Researcher: The target is a Streptomyces protein containing an alpha-L-arabinofuranosidase B arabinose-binding domain.

Its sequence, possibly one domain of the whole, is: MSGASSFPQDVISPRGLQCDRRREDMTRIQTFNMDQKFFVRHHNFEGEINELDFPGPIGDFDWLVHFLRVDQGSRLLAFEAKHPSGFFLRHKNFRIVLEPPDGTELFKQDHAFREVAPLAGDPRDGWHSYQAFQDKFKTRFLAHENLHLFLRDKSESGIAAGDASFRLIET

The starting design, a 72-residue minibinder, is: SDGWLNDPELRKIVYAAIELYREFKRNGGKLPPLSPEEREEARKGLERILSSEKVTSPYLREMARRLLAAMQ

The predicted pose of the binder on its target:
């Protein structure tokens, strides 16, 4: 194995961390269930959840949250990875993946999520659910299943409301 | 930031590589079946990623190296 097997963090840390944005801009995305110990990360250009001590670059759990606009009375948000910068969470064939903008309207719609009342948990404690922007996906939310992230329909068999509830933690 | 985002040809190459890489990882580190033409096109794209001064992301460069190693 060529030494760089699973994590480029030891290559990227000097420059990315020297930008003066980390403390004011970075967010972790906590899951409601699973003892609230799991957080959203990217791995192999896909969205996953893991505990913060999961092996690999800790920076893969860090997100820059972009406020796009108010939509239908809710914040419309996008989630950019700290590293690699310029990559966003988006849904694609109902999976959540990490991709850069391709200049298309489809990407613009797929990477935008509406922050709405949580399917589980108290919004006064910061819990929310993240609905797909597109009207045709209005019943679909960011949700975890088997440690991967998907755009799941809330009416699907086997989905729990807690799987689709998250809290943004400023770091 | 990486200059490839402003280069339509290189963006297409990077997108294709990421798609291939996700499939490769989902298959336990094995390439999907590729025709000889598909394999050669992928190899050229990956080498373009590694040779371009516009692709500096360690994540993208490591991805390209792993895929090339799998192609021999």
């Amino acid at each position: 194995m060529s030494g760089a097997s699973s994590f480029p963090q030891d290559v990227i840390s000097p420059r990315g961390l020297q930008c003066d944005r980390r403390r004011e801009d970075m967010t972790r995305i906590q899951t409601f269930n699973m003892d609230q110990k799991f957080f959203v990360r990217h791995h192999n250009f896909e969205g996953e959840i893991n505990e913060l001590d999961f092996p690999g670059p800790i920076g893969d759990f860090d997100w820059l949250v972009h406020f796009l606009r108010v939509d239908q009375g809710s914040r419309l948000l996008a989630f950019e990875a700290k590293h690699p910068s310029g990559f966003f969470l988006r849904h694609k064939n109902f999976r959540i993946v990490l991709e850069p903008p391709d200049g298309t309207e489809l990407f613009k719609q797929d990477h935008a999520f509406r922050e709405v009342a949580p399917l589980a948990g108290d919004p006064r404690d910061g819990w929310h659910s993240y609905q797909a922007f597109q009207d045709k996906f209005k019943t679909r939310f960011l949700a975890h299943e088997n440690l991967h992230l998907f755009l799941r329909d809330k009416s699907e068999s086997g989905i729990a409301a807690g799987d689709a509830s998250f809290r943004l933690i400023e770091t | 930031s990486d200059g490839w985002l402003n280069d339509p040809e290189l963006r297409k190459i990077v997108y294709a590589a990421i798609e291939l890489y996700r499939e490769f990882k989902r298959n336990g580190g094995k390439l999907p079946p590729l025709s000889p033409e598909e394999r050669e096109e992928a190899r050229k794209g990956l080498e373009r990623i590694l040779s371009s001064e516009k692709v500096t992301s360690p994540y993208l460069r490591e991805m390209a190296r792993r895929l090339l190693a799998a192609m021999q």

Where does it sit?

Modeller: Across target strands and loops, where nonpolar Phe45, Phe87 and Pro100 lie among charged residues such as Glu46, Lys92 and Glu99. The structures here are computer models, and all effects on binding are predicted from them, not measured.

Researcher: What happens with Arg26→Lys and Glu62→His in the binder?

Modeller: Arg26, in helix 1, forms a salt bridge with target Glu46 and rests against Arg95; Glu62, in helix 3, has no steady contact. The mutant ranks far lower than the starting design, which remains our template, the best design so far. No reliable pose emerges. Lysine may be a poor substitute in that bridge, but the two replacements cannot be separated.

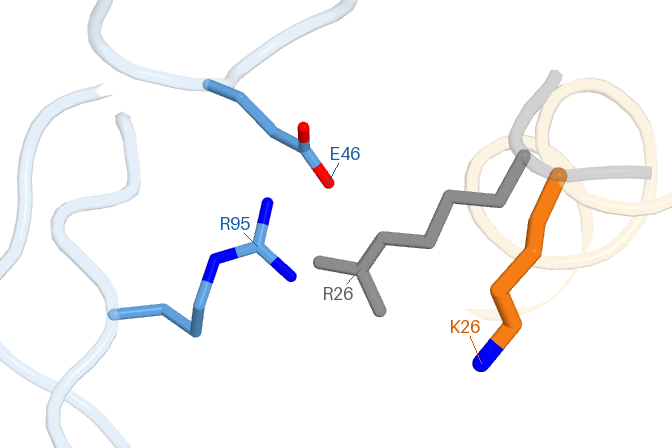
Arg26→Lys beside target Glu46 and Arg95, with the old side chain gray, the new one orange and target residues blue. These views use one predicted model apiece and draw its polar contacts as dashes; the text counts only contacts that most of the models share.

Researcher: And Tyr15→Met?

Modeller: Tyr15, in helix 1, lies against target Glu99, Pro100 and Asp102 and hydrogen-bonds to the backbone of residues 100 to 102. This mutant ranks higher and becomes the template. Methionine keeps the Glu99 and Pro100 contacts without those bonds, while binder Arg11 gains one to the backbone of target Pro101. A flexible, nonaromatic chain may fit this loop more easily.

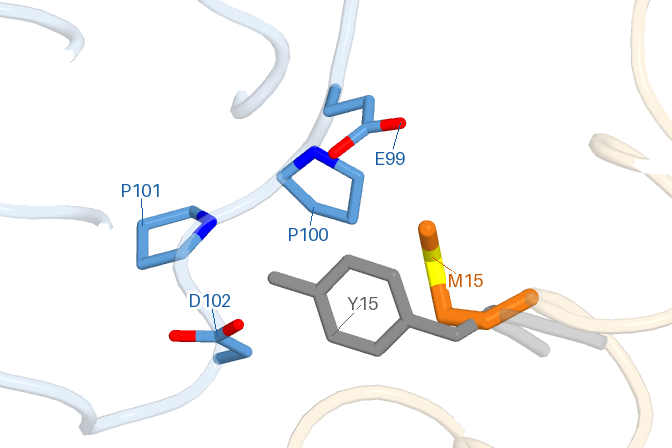
Tyr15→Met beside target Glu99, Pro100, Pro101 and Asp102.

Researcher: What about Tyr59→Gln?

Modeller: From helix 3, Tyr59 touches target His42, Asp60, His83 and Pro84, with a hydrogen bond to Asp60. The replacement ranks far lower. Glutamine retains only His83 and Pro84, suggesting that the ring fills this space and carries its hydroxyl out to Asp60.

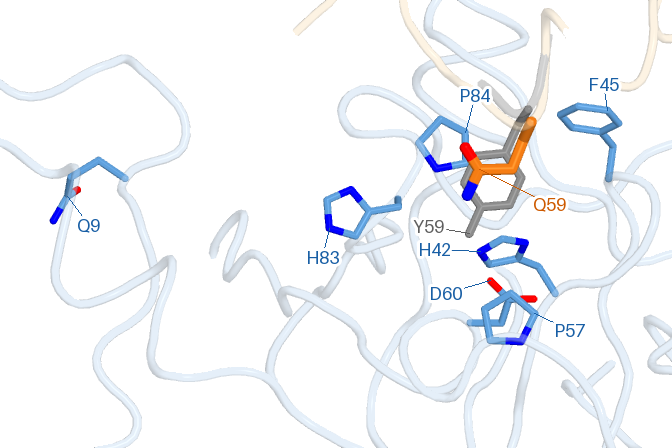
Tyr59→Gln among target His42, Asp60, His83 and Pro84.

Researcher: Ser1→Leu together with Arg22→His?

Modeller: The terminal Ser1 has no steady partner. Arg22, in helix 1, forms a salt bridge with target Glu99, contacts Glu46 and Val97, and hydrogen-bonds to the backbones of Phe45 and Leu98. The pair ranks far lower, with no dependable placement. The shorter, mostly neutral histidine is the likelier cause, though it is not isolated here.

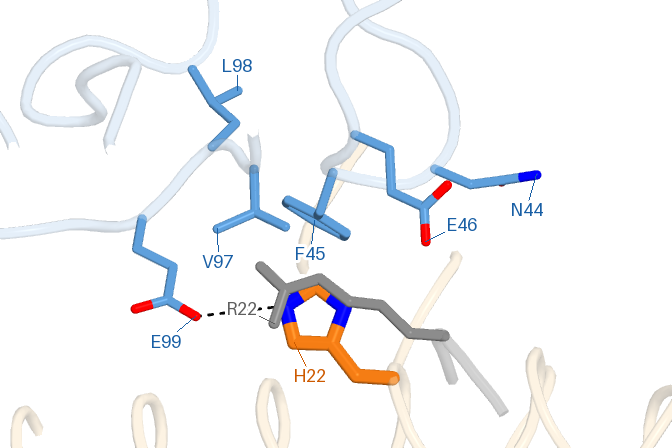
Arg22→His near target Phe45, Glu46, Leu98 and Glu99.

Researcher: And Arg22→Lys alone?

Modeller: It alters the same salt bridge and backbone bonds while keeping the positive charge. It ranks far lower than the template, and the binder's position becomes uncertain. Charge alone seems insufficient: arginine's flat guanidinium group can donate hydrogen bonds across a wider span.

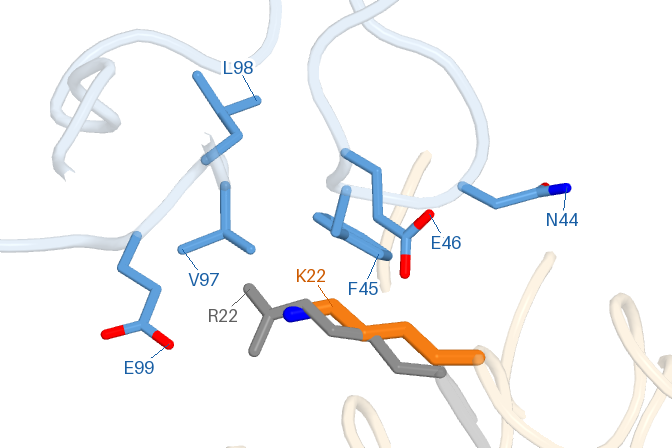
Arg22→Lys near target Phe45, Val97, Leu98 and Glu99.

Researcher: How does Met15→Phe fare?

Modeller: Met15 rests on target Glu99 and Pro100. With phenylalanine the design ranks lower, so methionine stays. The ring touches Pro100 and Asp102 but leaves Glu99, and binder Arg11 loses its backbone bond, although binder Tyr59 gains target Phe45. Again, an aromatic ring seems less suited to this spot.

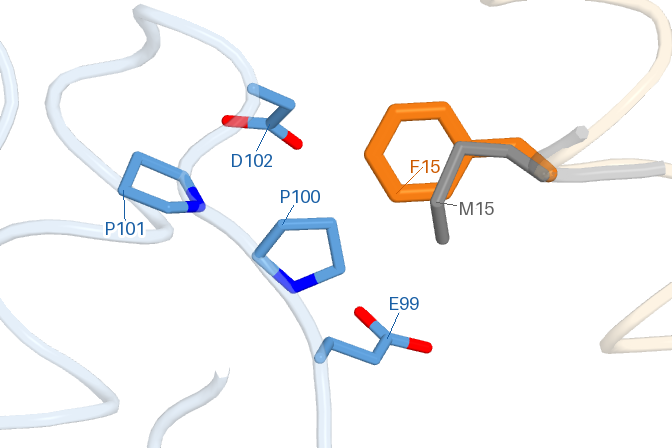
Met15→Phe beside target Glu99, Pro100 and Asp102.

Researcher: What does Asp2→Asn do?

Modeller: Asp2, in the binder's opening loop, makes no lasting contact. The mutant ranks about level and is not kept. Asparagine hydrogen-bonds to target Ser85, both side chain and backbone, while binder Arg11 loses its bond to target Pro101. Gain and loss may cancel.

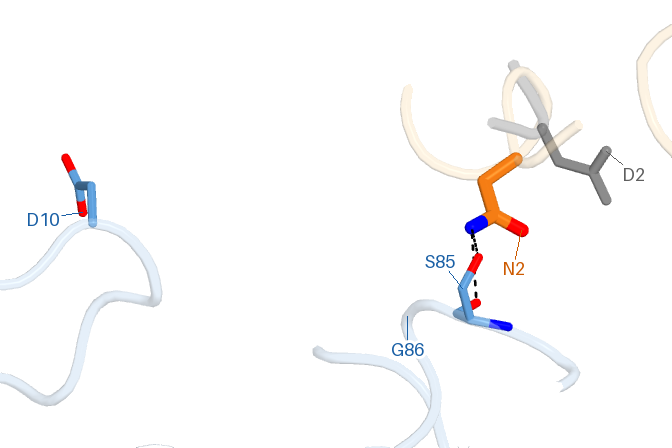
Asp2→Asn near target Asp10, Ser85 and Gly86.

Researcher: And Trp4→Phe?

Modeller: Trp4, in that same loop, sits against target Phe87 and Pro100. Phenylalanine ranks higher and joins Met15 in the template. It keeps both partners; elsewhere, binder Tyr59 gains target Phe45 and binder Arg11 loses its backbone bond. The smaller ring may settle more easily, but the contacts do not clearly explain the improvement.

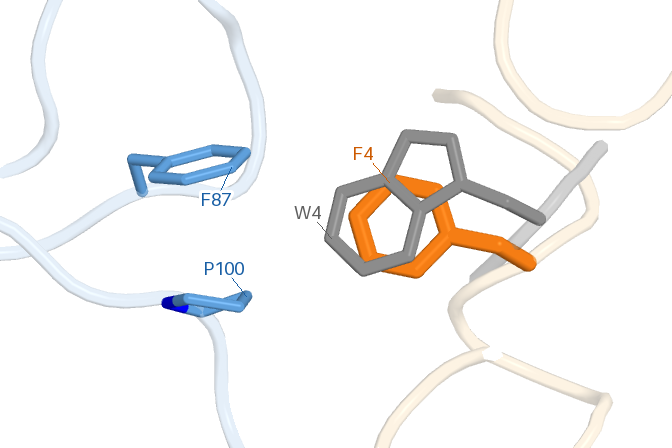
Trp4→Phe beside target Phe87 and Pro100.

Researcher: What about Glu19→Ala?

Modeller: Glu19, in helix 1, forms a salt bridge with target Lys92 but also lies near the negative Glu99. The ranking is essentially unchanged, and the template keeps glutamate. Alanine makes no steady contact, so removing an attraction and a repulsion together perhaps costs little.

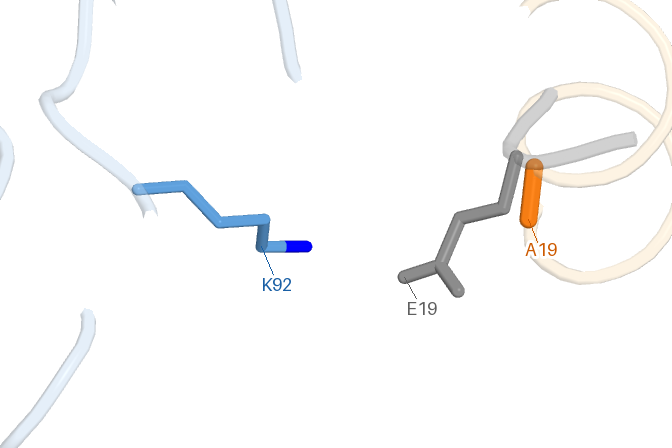
Glu19→Ala near target Lys92.

Researcher: Glu19→Lys with Arg22→Asn?

Modeller: These residues form the bridges to target Lys92 and Glu99, respectively. Replacing both ranks far lower. Lys19 finds no stable partner, Asn22 only grazes Glu99, and binder Met15 and Ile18 lose target Glu99 and Phe45. New polar contacts from binder Lys25 and Arg66 apparently cannot compensate. Losing Arg22 could explain this, though Lys19 may contribute.

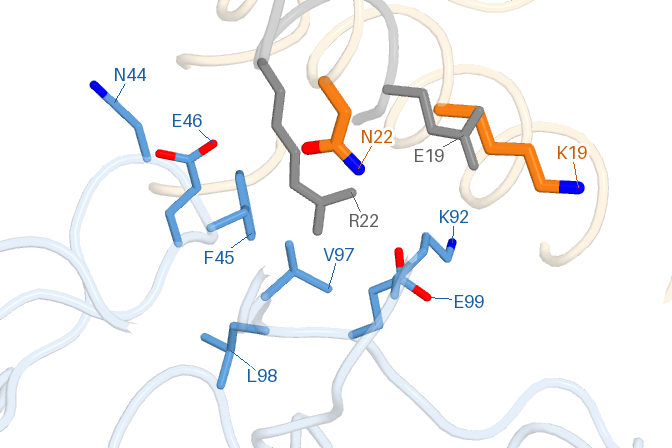
Glu19→Lys and Arg22→Asn near target Phe45, Glu46, Lys92 and Glu99.

Researcher: How about Met15→Arg and Ser57→Asp?

Modeller: Met15 contacts target Glu99 and Pro100, while Ser57, in a loop, just brushes Pro84. This mutant ranks alongside the template, which stays. Arg15 forms salt bridges with Glu99 and Asp102, and Asp57 settles against Pro84. Those gains may be offset because Arg15 approaches the target's positive Arg90 and Lys92, and binder Leu5, Tyr21 and Tyr59 each lose an interaction.

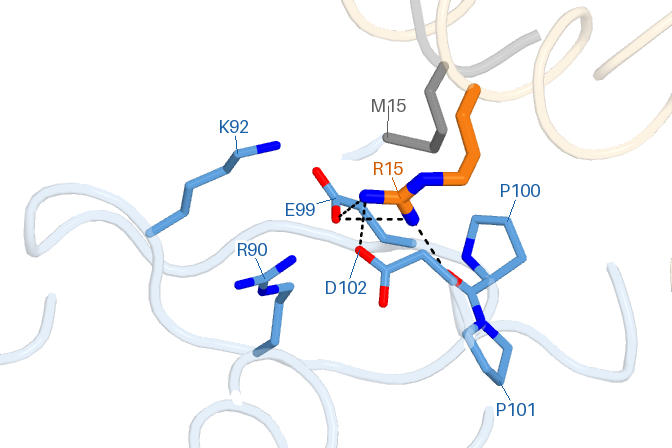
Met15→Arg among target Arg90, Lys92, Glu99 and Asp102.

Researcher: And Tyr21→Glu?

Modeller: Tyr21, in helix 1, covers target Asn44 and Phe45 and hydrogen-bonds to Asn44. Glutamate ranks far lower, yielding no trustworthy pose. It probably removes useful ring packing while putting a charge beside nonpolar Phe45.

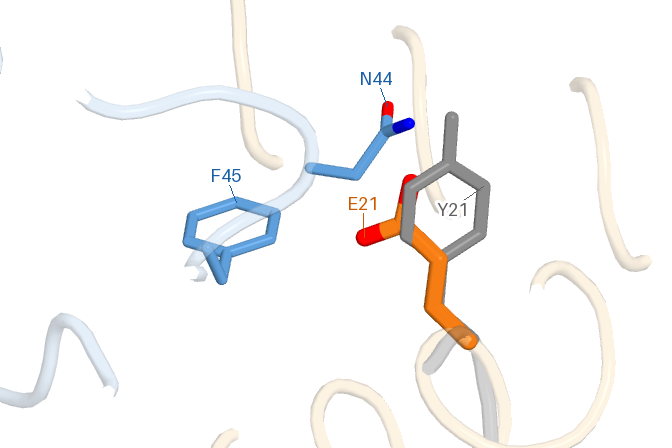
Tyr21→Glu, laid onto the template's pose, beside target Asn44 and Phe45.

Researcher: What of Ser1→Gln with Met15→Ile?

Modeller: In this template Ser1 lightly touches target Ser85, and Met15 lies on Glu99 and Pro100. Together the replacements rank higher, and both are carried forward. Gln1 contacts target Ser85 and Gly86, and Ile15 meets Pro100 and Asp102, while binder Leu5 leaves Pro100. The added terminal contact, the compact branched side chain, or both could be responsible.

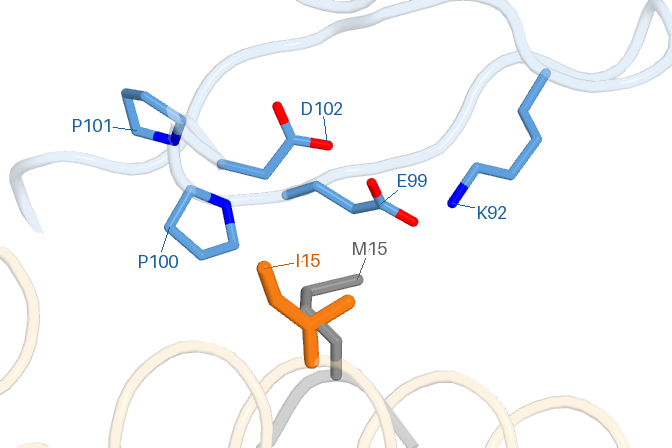
Met15→Ile beside target Glu99, Pro100 and Asp102.

Researcher: Tyr21→Arg with Arg22→Asn?

Modeller: Tyr21 rests on target Asn44 and Phe45; Arg22 lies across Phe45, Glu46 and Val97 and pairs with Glu99. The mutant ranks far lower and cannot be placed with confidence. An arginine one position earlier apparently cannot make up for both original side chains.

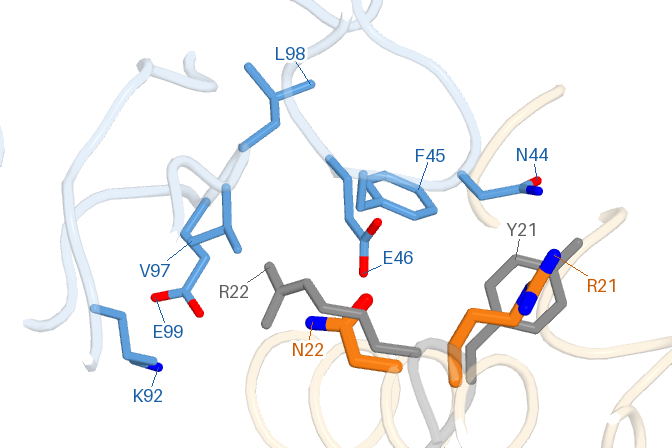
Tyr21→Arg and Arg22→Asn near target Asn44, Phe45, Glu46 and Glu99.

Researcher: And Ile15→Tyr with Tyr21→Thr?

Modeller: Ile15 touches target Pro100 and Asp102, and Tyr21 touches Asn44 and Phe45. This combination ranks far lower. Tyr15 adds Glu99 and a bond to Pro100's backbone, but Thr21 keeps only Phe45. Binder Ile18 and Tyr59 lose target Phe87 and Phe45, respectively, although binder Lys25 gains salt bridges. Earlier mutants at both positions suggest that either replacement could hurt.

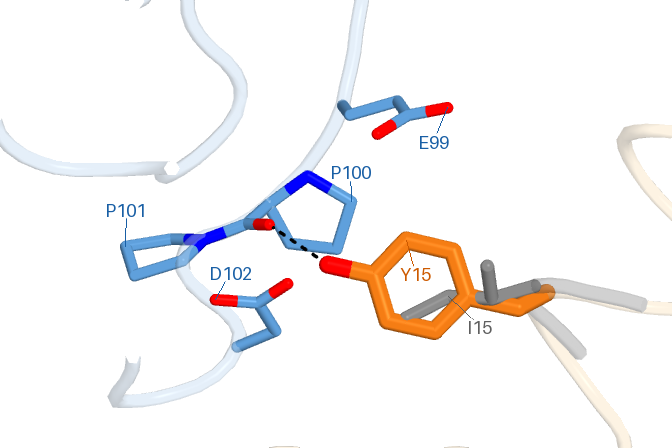
Ile15→Tyr beside target Glu99, Pro100, Pro101 and Asp102.

Researcher: Which design is best overall?

Modeller: The one carrying Ser1→Gln, Trp4→Phe and Tyr15→Ile. It ranks far higher than the start, with a confidently predicted interface.

Its sequence is: QDGFLNDPELRKIVIAAIELYREFKRNGGKLPPLSPEEREEARKGLERILSSEKVTSPYLREMARRLLAAMQ

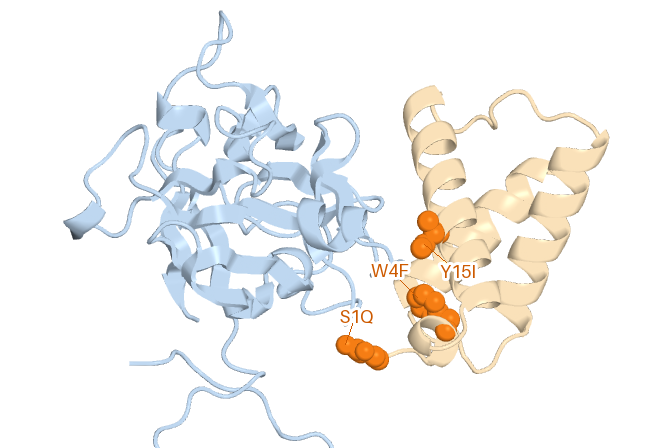
The final complex, with the target pale blue, the binder pale orange and side chains that differ from the start as orange spheres.

Researcher: So what does this target want from a binder?

Modeller: The predictions favor keeping three binder anchors: Arg22 reaching target Glu99, Tyr21 over Asn44 and Phe45, and Tyr59 among His42, Asp60, His83 and Pro84. Binder Arg26 may matter too, though it changes only in a pair. Binder Ile18, Leu60 and Met63 cover the target's Phe45 and Phe87 patch, but no replacement tests them.

Around target Pro100, the predictions favor moderate nonpolar bulk: phenylalanine over tryptophan at binder position 4, and at 15 either methionine or, accompanied by Gln1, isoleucine. Binder positions 2 and 19 look more tolerant. They argue against aromatic rings at 15, shorter polar substitutes for the anchoring tyrosines, and even lysine at 22. Extra hydrogen bonds or salt bridges do not by themselves promise stronger predicted binding.